The target is a bacterial toxin of the BrnT family: MNFEWDEAKNRANIKKHGVSCNEAATIFADKNILSLPDEEHSEAEERWVSVGISKTLKVLFVAHLSLTPQNGGTIRIFSARKAEPDEERDYAASAVTPENRTA

The starting design is a 77-residue minibinder: QSLSEVELTPEEMEALMQQALRIIRYFAFKGQLIVERYLSGEISDEEFKREMQKLFRKMVRHLERLVRYYRREKAQQ

Modelled complex:
């Protein structure tokens, strides 16, 4: 699985939200990731929003193209931030297995 | 039209089903919150009906988009 982003947008995202696209990419290893279509932009592009736990144990909200593609696919990240409390609650409620819950 | 007929592998089908289950659980949780507001008297009968219908339609849209995404990605391989 490969990731891409615009580097100028990555720098702006770090300045605005304190989250790098590199850290955002790590949520796609979370098997409890909650991914929902972005209803406001979704017809010409398959835009998604995902909530998941990063490698540094932060719950992040990430806007991206492509869902978790099979073998050799690329996910393009537009922006990322810390999840809001209600988004964290939604993530926890959507989890499939209790033993995969995050600490 | 022919894209919708692309057959998924067992691994792709499992991934699709797991994501669909997360979406369904998400909407079930949102529905529980609406029921609690109704039972507590916070919202009227009419608002309860409207909120539940809106939630259900949103769930259907999300599941349709998920399925369409998997079929489009498969057809491009």
């Amino acid at each position: 699985m490969n990731f891409e982003w615009d580097e100028a947008k990555n720098r702006a995202n770090i300045k605005k939200h304190g989250v790098s696209c590199n850290e955002a990419a790590t949520i796609f290893a979370d098997k409890n990731i909650l991914s929902l279509p972005d209803e406001e932009h979704s017809e010409a592009e398959e835009r998604w929003v995902s909530v998941g736990i990063s490698k540094t144990l932060k719950v992040l909200f990430v806007a991206h193209l492509s869902l978790t593609p099979q073998n050799g696919g690329t996910i393009r990240i537009f922006s990322a931030r810390k999840a809001e409390p209600d988004e964290e609650r939604d993530y926890a409620a959507s989890a499939v297995t209790p033993e995969n819950r995050t600490a | 039209q022919s894209l919708s007929e692309v057959e998924l592998t067992p691994e792709e089908m499992e991934a699709l089903m797991q994501q669909a289950l997360r979406i369904i659980r998400y909407f079930a949780f949102k529905g529980q919150l609406i029921v609690e507001r109704y039972l507590s008297g916070e919202i009227s009968d009419e608002e309860f009906k409207r909120e539940m219908q809106k939630l259900f339609r949103k769930m259907v849209r999300h599941l349709e988009r998920l399925v369409r995404y998997y079929r489009r990605e498969k057809a491009q391989q």

The binder lays two helices across the site. Helix 1 covers the target's strand residues Leu34 and Leu36 and reaches a target helix bearing Arg89, Asp90, Ala93 and Ser94. Helix 2 meets the target's Pro37, Trp48 and Leu67, along with its acidic Glu39 and Glu46. All structures and outcomes here come from computation, not from measurement.

Each step mutates the working design, the best binder so far. Step 1 changes Ile23 to Met in helix 1, where isoleucine only grazes target Ser35 and Leu36. This is expected to enhance affinity greatly. Methionine rests against target Leu36 and Trp48, and binder Phe29 gains contact with target Asp90. The longer, flexible side chain probably reaches a hydrophobic patch that branched isoleucine cannot. Met23 joins the working design.

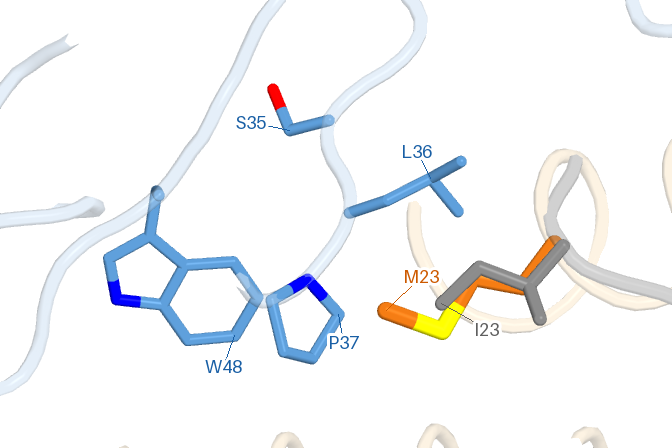
Ile23 to Met near target Leu36 and Trp48, with the old side chain gray, the new one orange and target residues blue. In every panel, a dashed line is a polar contact in that particular model; some don't hold up in repeat predictions, and the text doesn't count them.

Step 2 changes Tyr26 to Leu. This helix 1 tyrosine lies against target Leu34, Leu36 and Asp90. Predicted affinity stays about the same. Leucine keeps those partners, although binder Phe29 loses target Asp90, which suggests that nonpolar coverage matters more here than the ring or hydroxyl. With nothing gained, Tyr26 stays.

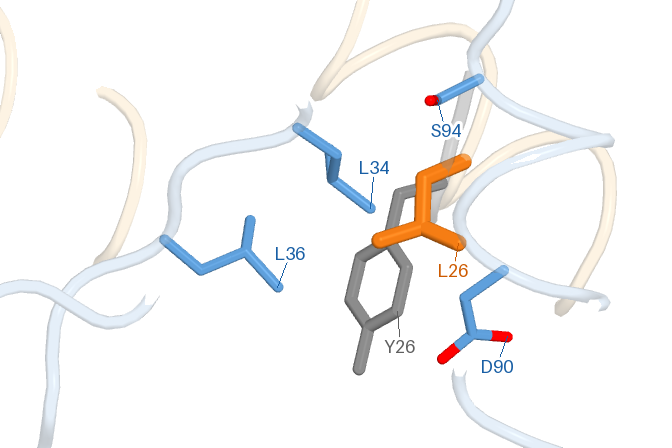
Tyr26 to Leu beside target Leu34, Leu36 and Asp90.

Step 3 combines Leu21 to Phe in helix 1 with Arg65 to Tyr and Tyr70 to Ala in helix 2. Leu21 touches target Val96, Arg65 meets target Pro37 and Glu43 and forms a salt bridge with Glu46, and Tyr70 brushes target Thr68 and Gln70. Together, the mutations are expected to reduce affinity sharply. Phe21 and Ala70 make no lasting contact, while Tyr65 sits on target Pro37 and Trp48 without the bridge. Binder Gln19 also loses target Leu67. Several losses may contribute, and the set is dropped.

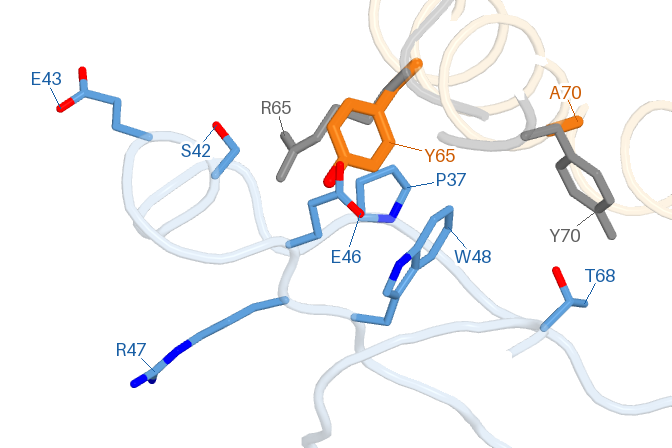
Arg65 to Tyr and Tyr70 to Ala, with target Pro37, Glu46, Trp48 and Thr68.

Step 4 mutates Leu33 to Lys, at a helix 1 position with no stable hold on the target. Little change in affinity is expected. Lysine finds no partner either, so the position seems to lie outside the interface. Leu33 remains.

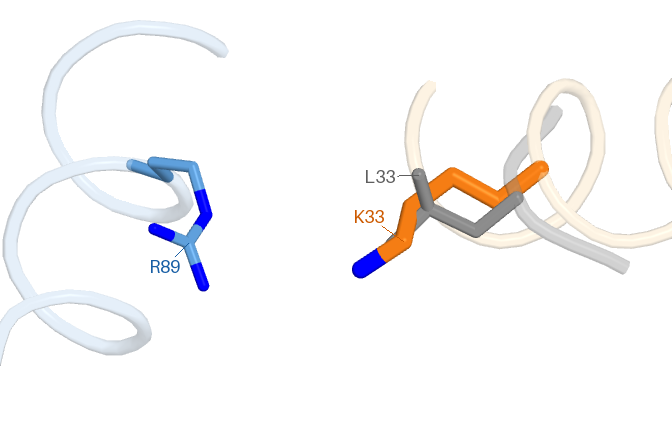
Leu33 to Lys, shown with target Arg89.

Step 5 changes Phe29 to Lys in helix 1, where the ring covers target Arg89, Asp90 and Ala93. The mutation is expected to reduce affinity. Of those contacts, only Ala93 survives. A slender cationic chain probably covers this surface less well than a flat ring, especially beside an arginine. Phe29 is retained.

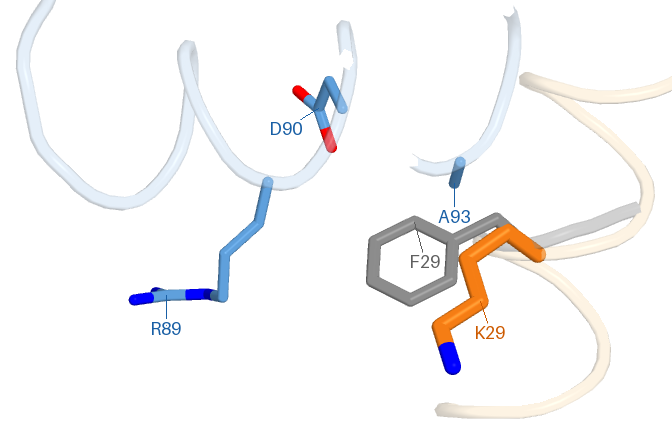
Phe29 to Lys opposite target Arg89, Asp90 and Ala93.

Step 6 tries Tyr26 to Trp, again over target Leu34, Leu36 and Asp90. A large reduction in affinity is predicted. Tryptophan keeps target Leu36 and hydrogen-bonds to Asp90 but leaves Leu34, while binder Phe29 and Lys58 lose target Asp90 and Glu39, respectively. The larger ring may unsettle the fit by more than a hydrogen bond can repay, and it is not adopted.

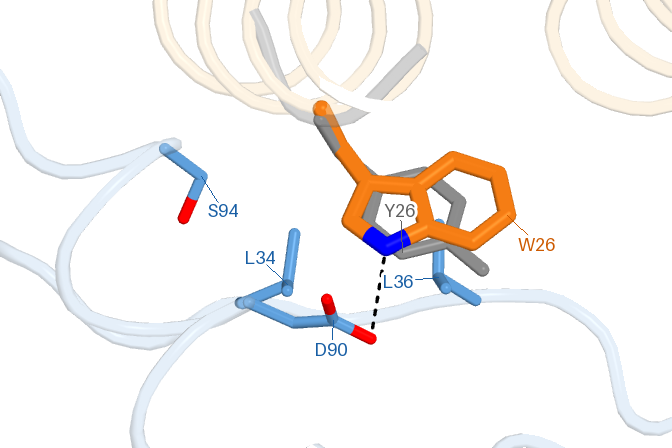
Tyr26 to Trp beside target Leu34, Leu36 and Asp90.

Step 7 makes Gln19 to Lys in helix 1, plus Leu66 to Thr and Arg72 to Lys in helix 2. Gln19 leans on target Leu67, Leu66 skims target Trp48 and Leu67, and Arg72 pairs with target Glu46. The combination is expected to reduce affinity and is set aside. Both lysines preserve the old interactions, and Thr66 loses only the faint touch on target Leu67, so the contacts offer little explanation.

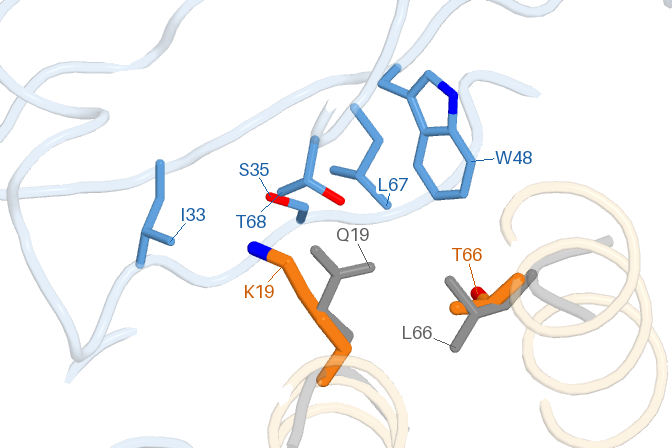
Gln19 to Lys and Leu66 to Thr near target Trp48 and Leu67.

Step 8 changes Arg65 to Ile, replacing the residue that meets target Pro37 and Glu43 and bridges to Glu46. Affinity is expected to hold roughly steady. Isoleucine lies against target Pro37 and Trp48, so hydrophobic contact may offset the missing salt bridge. The working design keeps arginine.

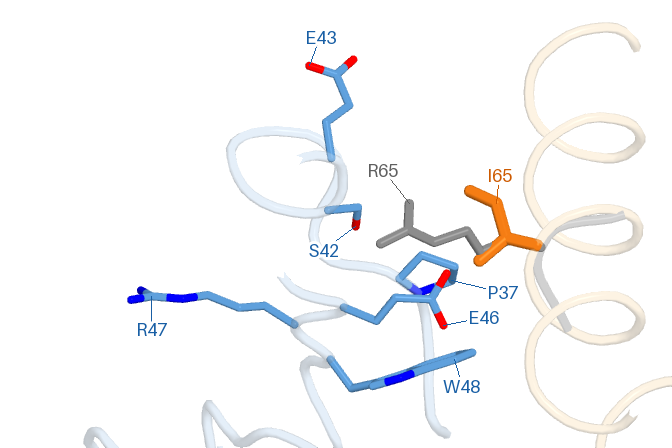
Arg65 to Ile among target Pro37, Glu43, Glu46 and Trp48.

Step 9, Arg65 to Glu, reverses the charge facing target Glu43 and Glu46. The prediction is essentially unchanged affinity. Glutamate also settles against target Pro37 and Trp48. Tolerance of the opposite charge suggests that this salt bridge contributes little, as is common for ion pairs exposed to water. Arg65 again stays.

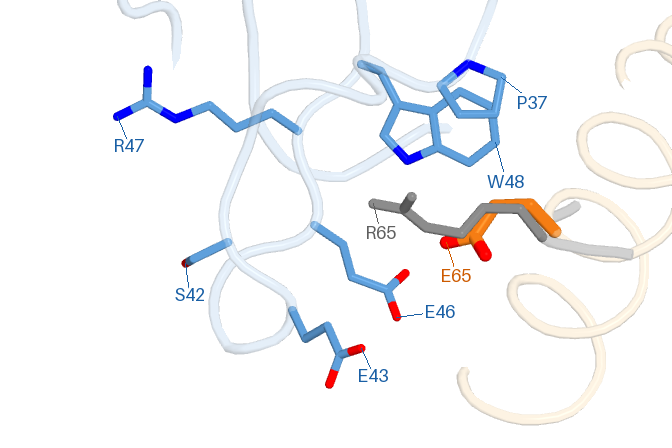
Arg65 to Glu among target Pro37, Glu43, Glu46 and Trp48.

Step 10 mutates Lys30 to Pro in helix 1, where lysine forms a salt bridge with target Asp90. Expected affinity falls steeply, and no reliable bound arrangement emerges. Proline removes the charge and also lacks the backbone NH that a helix needs, so either effect could be responsible. Lys30 is kept.

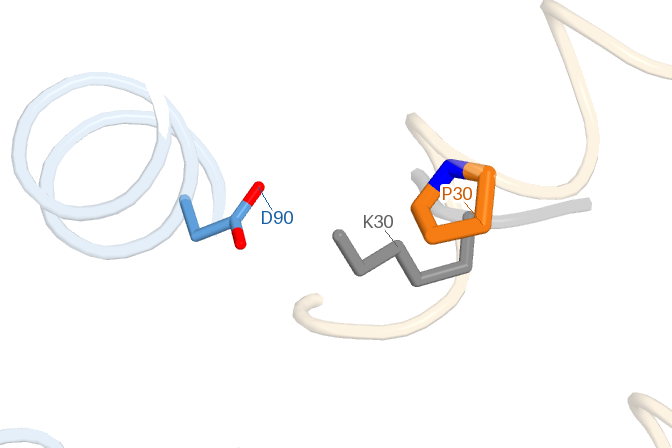
Lys30 to Pro, shown with target Asp90.

Step 11 changes Arg25 to Trp. This helix 1 arginine touches target Ser94 and hydrogen-bonds to the backbone of Ser94 and Ala95. The swap is expected to reduce affinity and is discarded. Tryptophan contacts target Ser94 and Pro98 without those bonds, and binder Arg22 trades its bond to target Ile33 for one to Asn32. This stretch of target backbone seems to prefer a polar partner to a bulky ring.

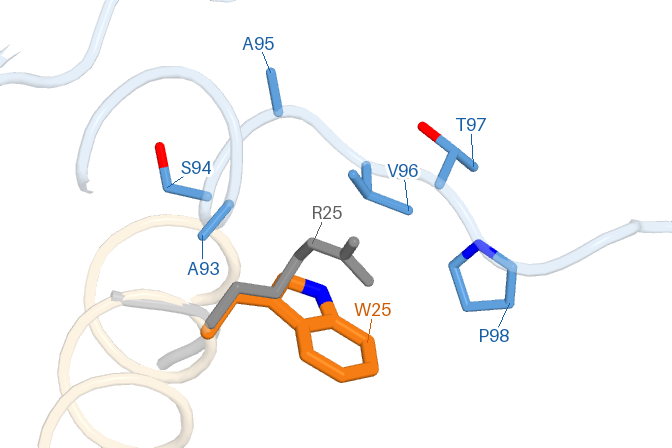
Arg25 to Trp alongside target Ser94, Ala95 and Pro98.

Step 12 joins Leu21 to Ala and Arg22 to Asn in helix 1 with His62 to Phe in helix 2. Leu21 touches target Val96, Arg22 meets target Asn32 and bonds to the backbone of Lys31 and Ile33, and His62 covers target Leu36, Pro37 and Glu39. Much weaker binding is predicted. Asn22 preserves arginine's contacts, but Ala21 loses its own, and Phe62 exchanges target Leu36 and Glu39 for Trp48. Binder Lys58 also leaves target Glu39, while Lys30 approaches the target's like-charged Arg89. Lost packing and repulsion may both contribute, and none of the mutations is kept.

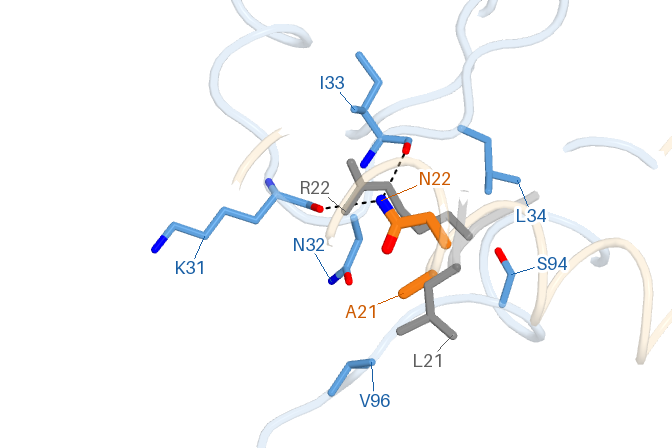
Arg22 to Asn and Leu21 to Ala, with target Lys31, Asn32, Ile33 and Val96.

Step 13 introduces Gln19 to Ser, Met23 to Thr and, in helix 2, Lys58 to His. On the target, Gln19 contacts Leu67, Met23 contacts Leu36 and Trp48, and Lys58 contacts Glu39. These mutations are expected to reduce affinity greatly and are rejected. The binder cannot be placed with certainty. Short, branched threonine plausibly forfeits methionine's reach, though its effect is not isolated.

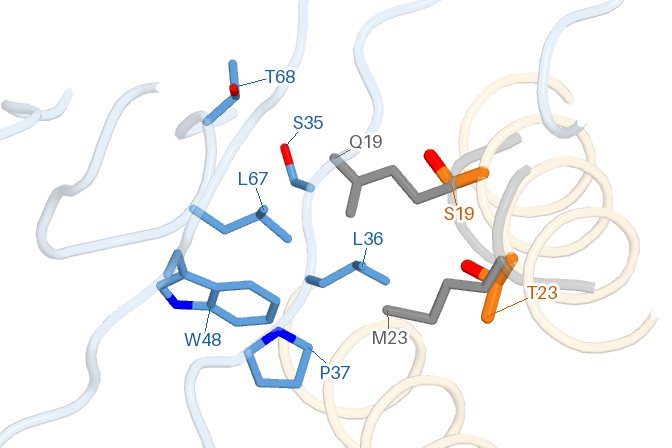
Met23 to Thr and Gln19 to Ser near target Leu36, Trp48 and Leu67.

Step 14 makes Met23 to Glu, Tyr26 to Asn and Lys30 to Gln, along the helix face that covers target Leu34, Leu36 and Trp48 and pairs with Asp90. Predicted affinity drops far below that of the working design, which stands. There is no dependable model of the complex, but polar groups on a hydrophobic patch and a missing salt bridge are likely costs.

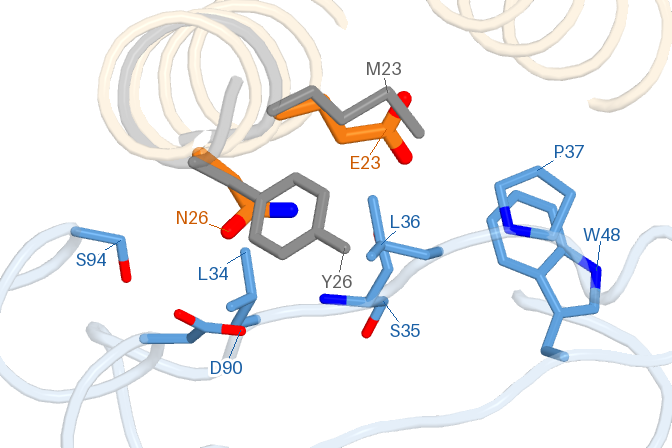
Tyr26 to Asn and Met23 to Glu, with target Leu34, Leu36, Trp48 and Asp90.

Step 15 tests Arg65 to Tyr alone, at the contact with target Pro37, Glu43 and Glu46. It is expected to reduce affinity, so arginine remains. Tyrosine lies against target Pro37, Glu46 and Trp48, while binder Lys58 loses target Glu39. Since isoleucine and glutamate give up the salt bridge without penalty, the likelier cause is the ring's bulk nudging helix 2.

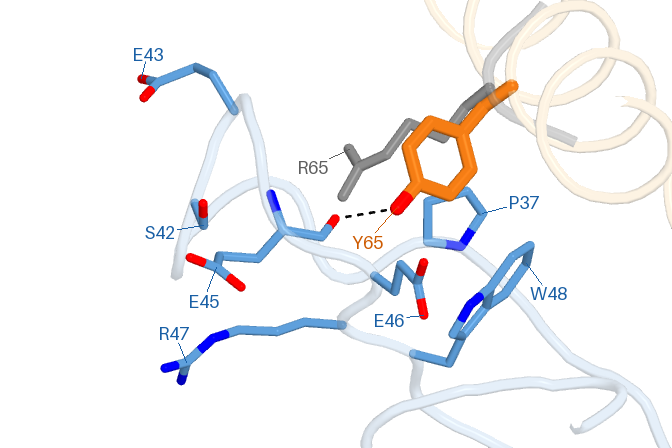
Arg65 to Tyr among target Pro37, Glu46 and Trp48.

Step 16 combines Arg25 to Asn, Lys58 to Arg and His62 to Tyr. Arg25 bonds to the target backbone at Ser94 and Ala95, Lys58 touches target Glu39, and His62 covers target Leu36, Pro37 and Glu39. The set is expected to enhance affinity. Asn25 retains the bond to target Ser94, Arg58 forms a salt bridge with target Glu39, and Tyr62 keeps histidine's contacts while hydrogen-bonding to that same glutamate. Fuller pairing of the carboxylate may explain the gain, though no mutation can be credited alone. All three enter the working design.

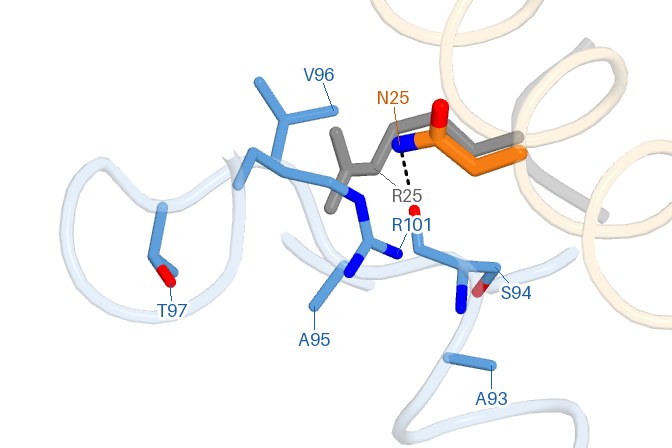
Arg25 to Asn alongside target Ser94, Ala95 and Val96.

Step 17 changes Gln18 to Thr and Tyr26 to Asp in helix 1, and Tyr69 to His in helix 2. Gln18 grazes target Val96, and Tyr26 covers target Leu34, Leu36 and Asp90. Tyr69 rests on target Trp48, Ser66 and Leu67 and bonds to the backbone of Leu67 and Thr68. A severe loss of affinity is expected, and the binding geometry is left uncertain. Aspartate probably suits neither the leucines nor the nearby acid, and histidine may lack tyrosine's reach. The set is not carried forward.

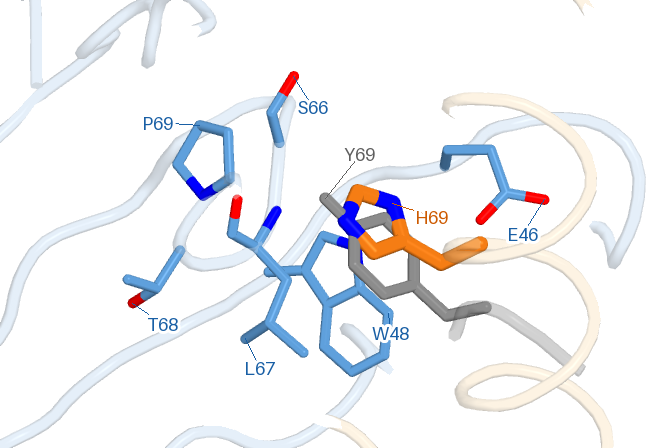
Tyr69 to His beside target Trp48, Ser66, Leu67 and Thr68.

The best design overall carries Ile23 to Met, Arg25 to Asn, Lys58 to Arg and His62 to Tyr, and is predicted to bind far more strongly than the start, through a confidently modelled interface: QSLSEVELTPEEMEALMQQALRMINYFAFKGQLIVERYLSGEISDEEFKREMQKLFRRMVRYLERLVRYYRREKAQQ

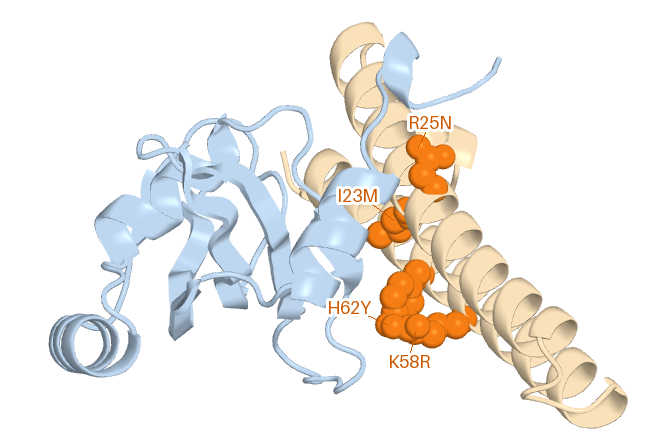
The final complex, with the target pale blue, the binder pale orange and the mutated side chains as orange spheres.

For this target, the predictions favor a hydrophobic center on helix 1: a long, flexible Met23 reaching target Leu36, tyrosine or leucine at 26 over target Leu34 and Leu36, and a Phe29 ring against the target helix. Around it, the favored design places polar partners. Arg58, Arg61 and Tyr62 converge on target Glu39, Lys30 pairs with target Asp90, and Arg22, Asn25 and Tyr69 bond to the target backbone, although their individual contributions are less certain.

Binder position 33 tolerates lysine, and 65 tolerates isoleucine or glutamate. The predictions argue against tryptophan at 25 or 26, tyrosine at 65, lysine at 29 and proline at 30. Judging from combined mutations, they also disfavor short polar or acidic side chains at 23 and 26.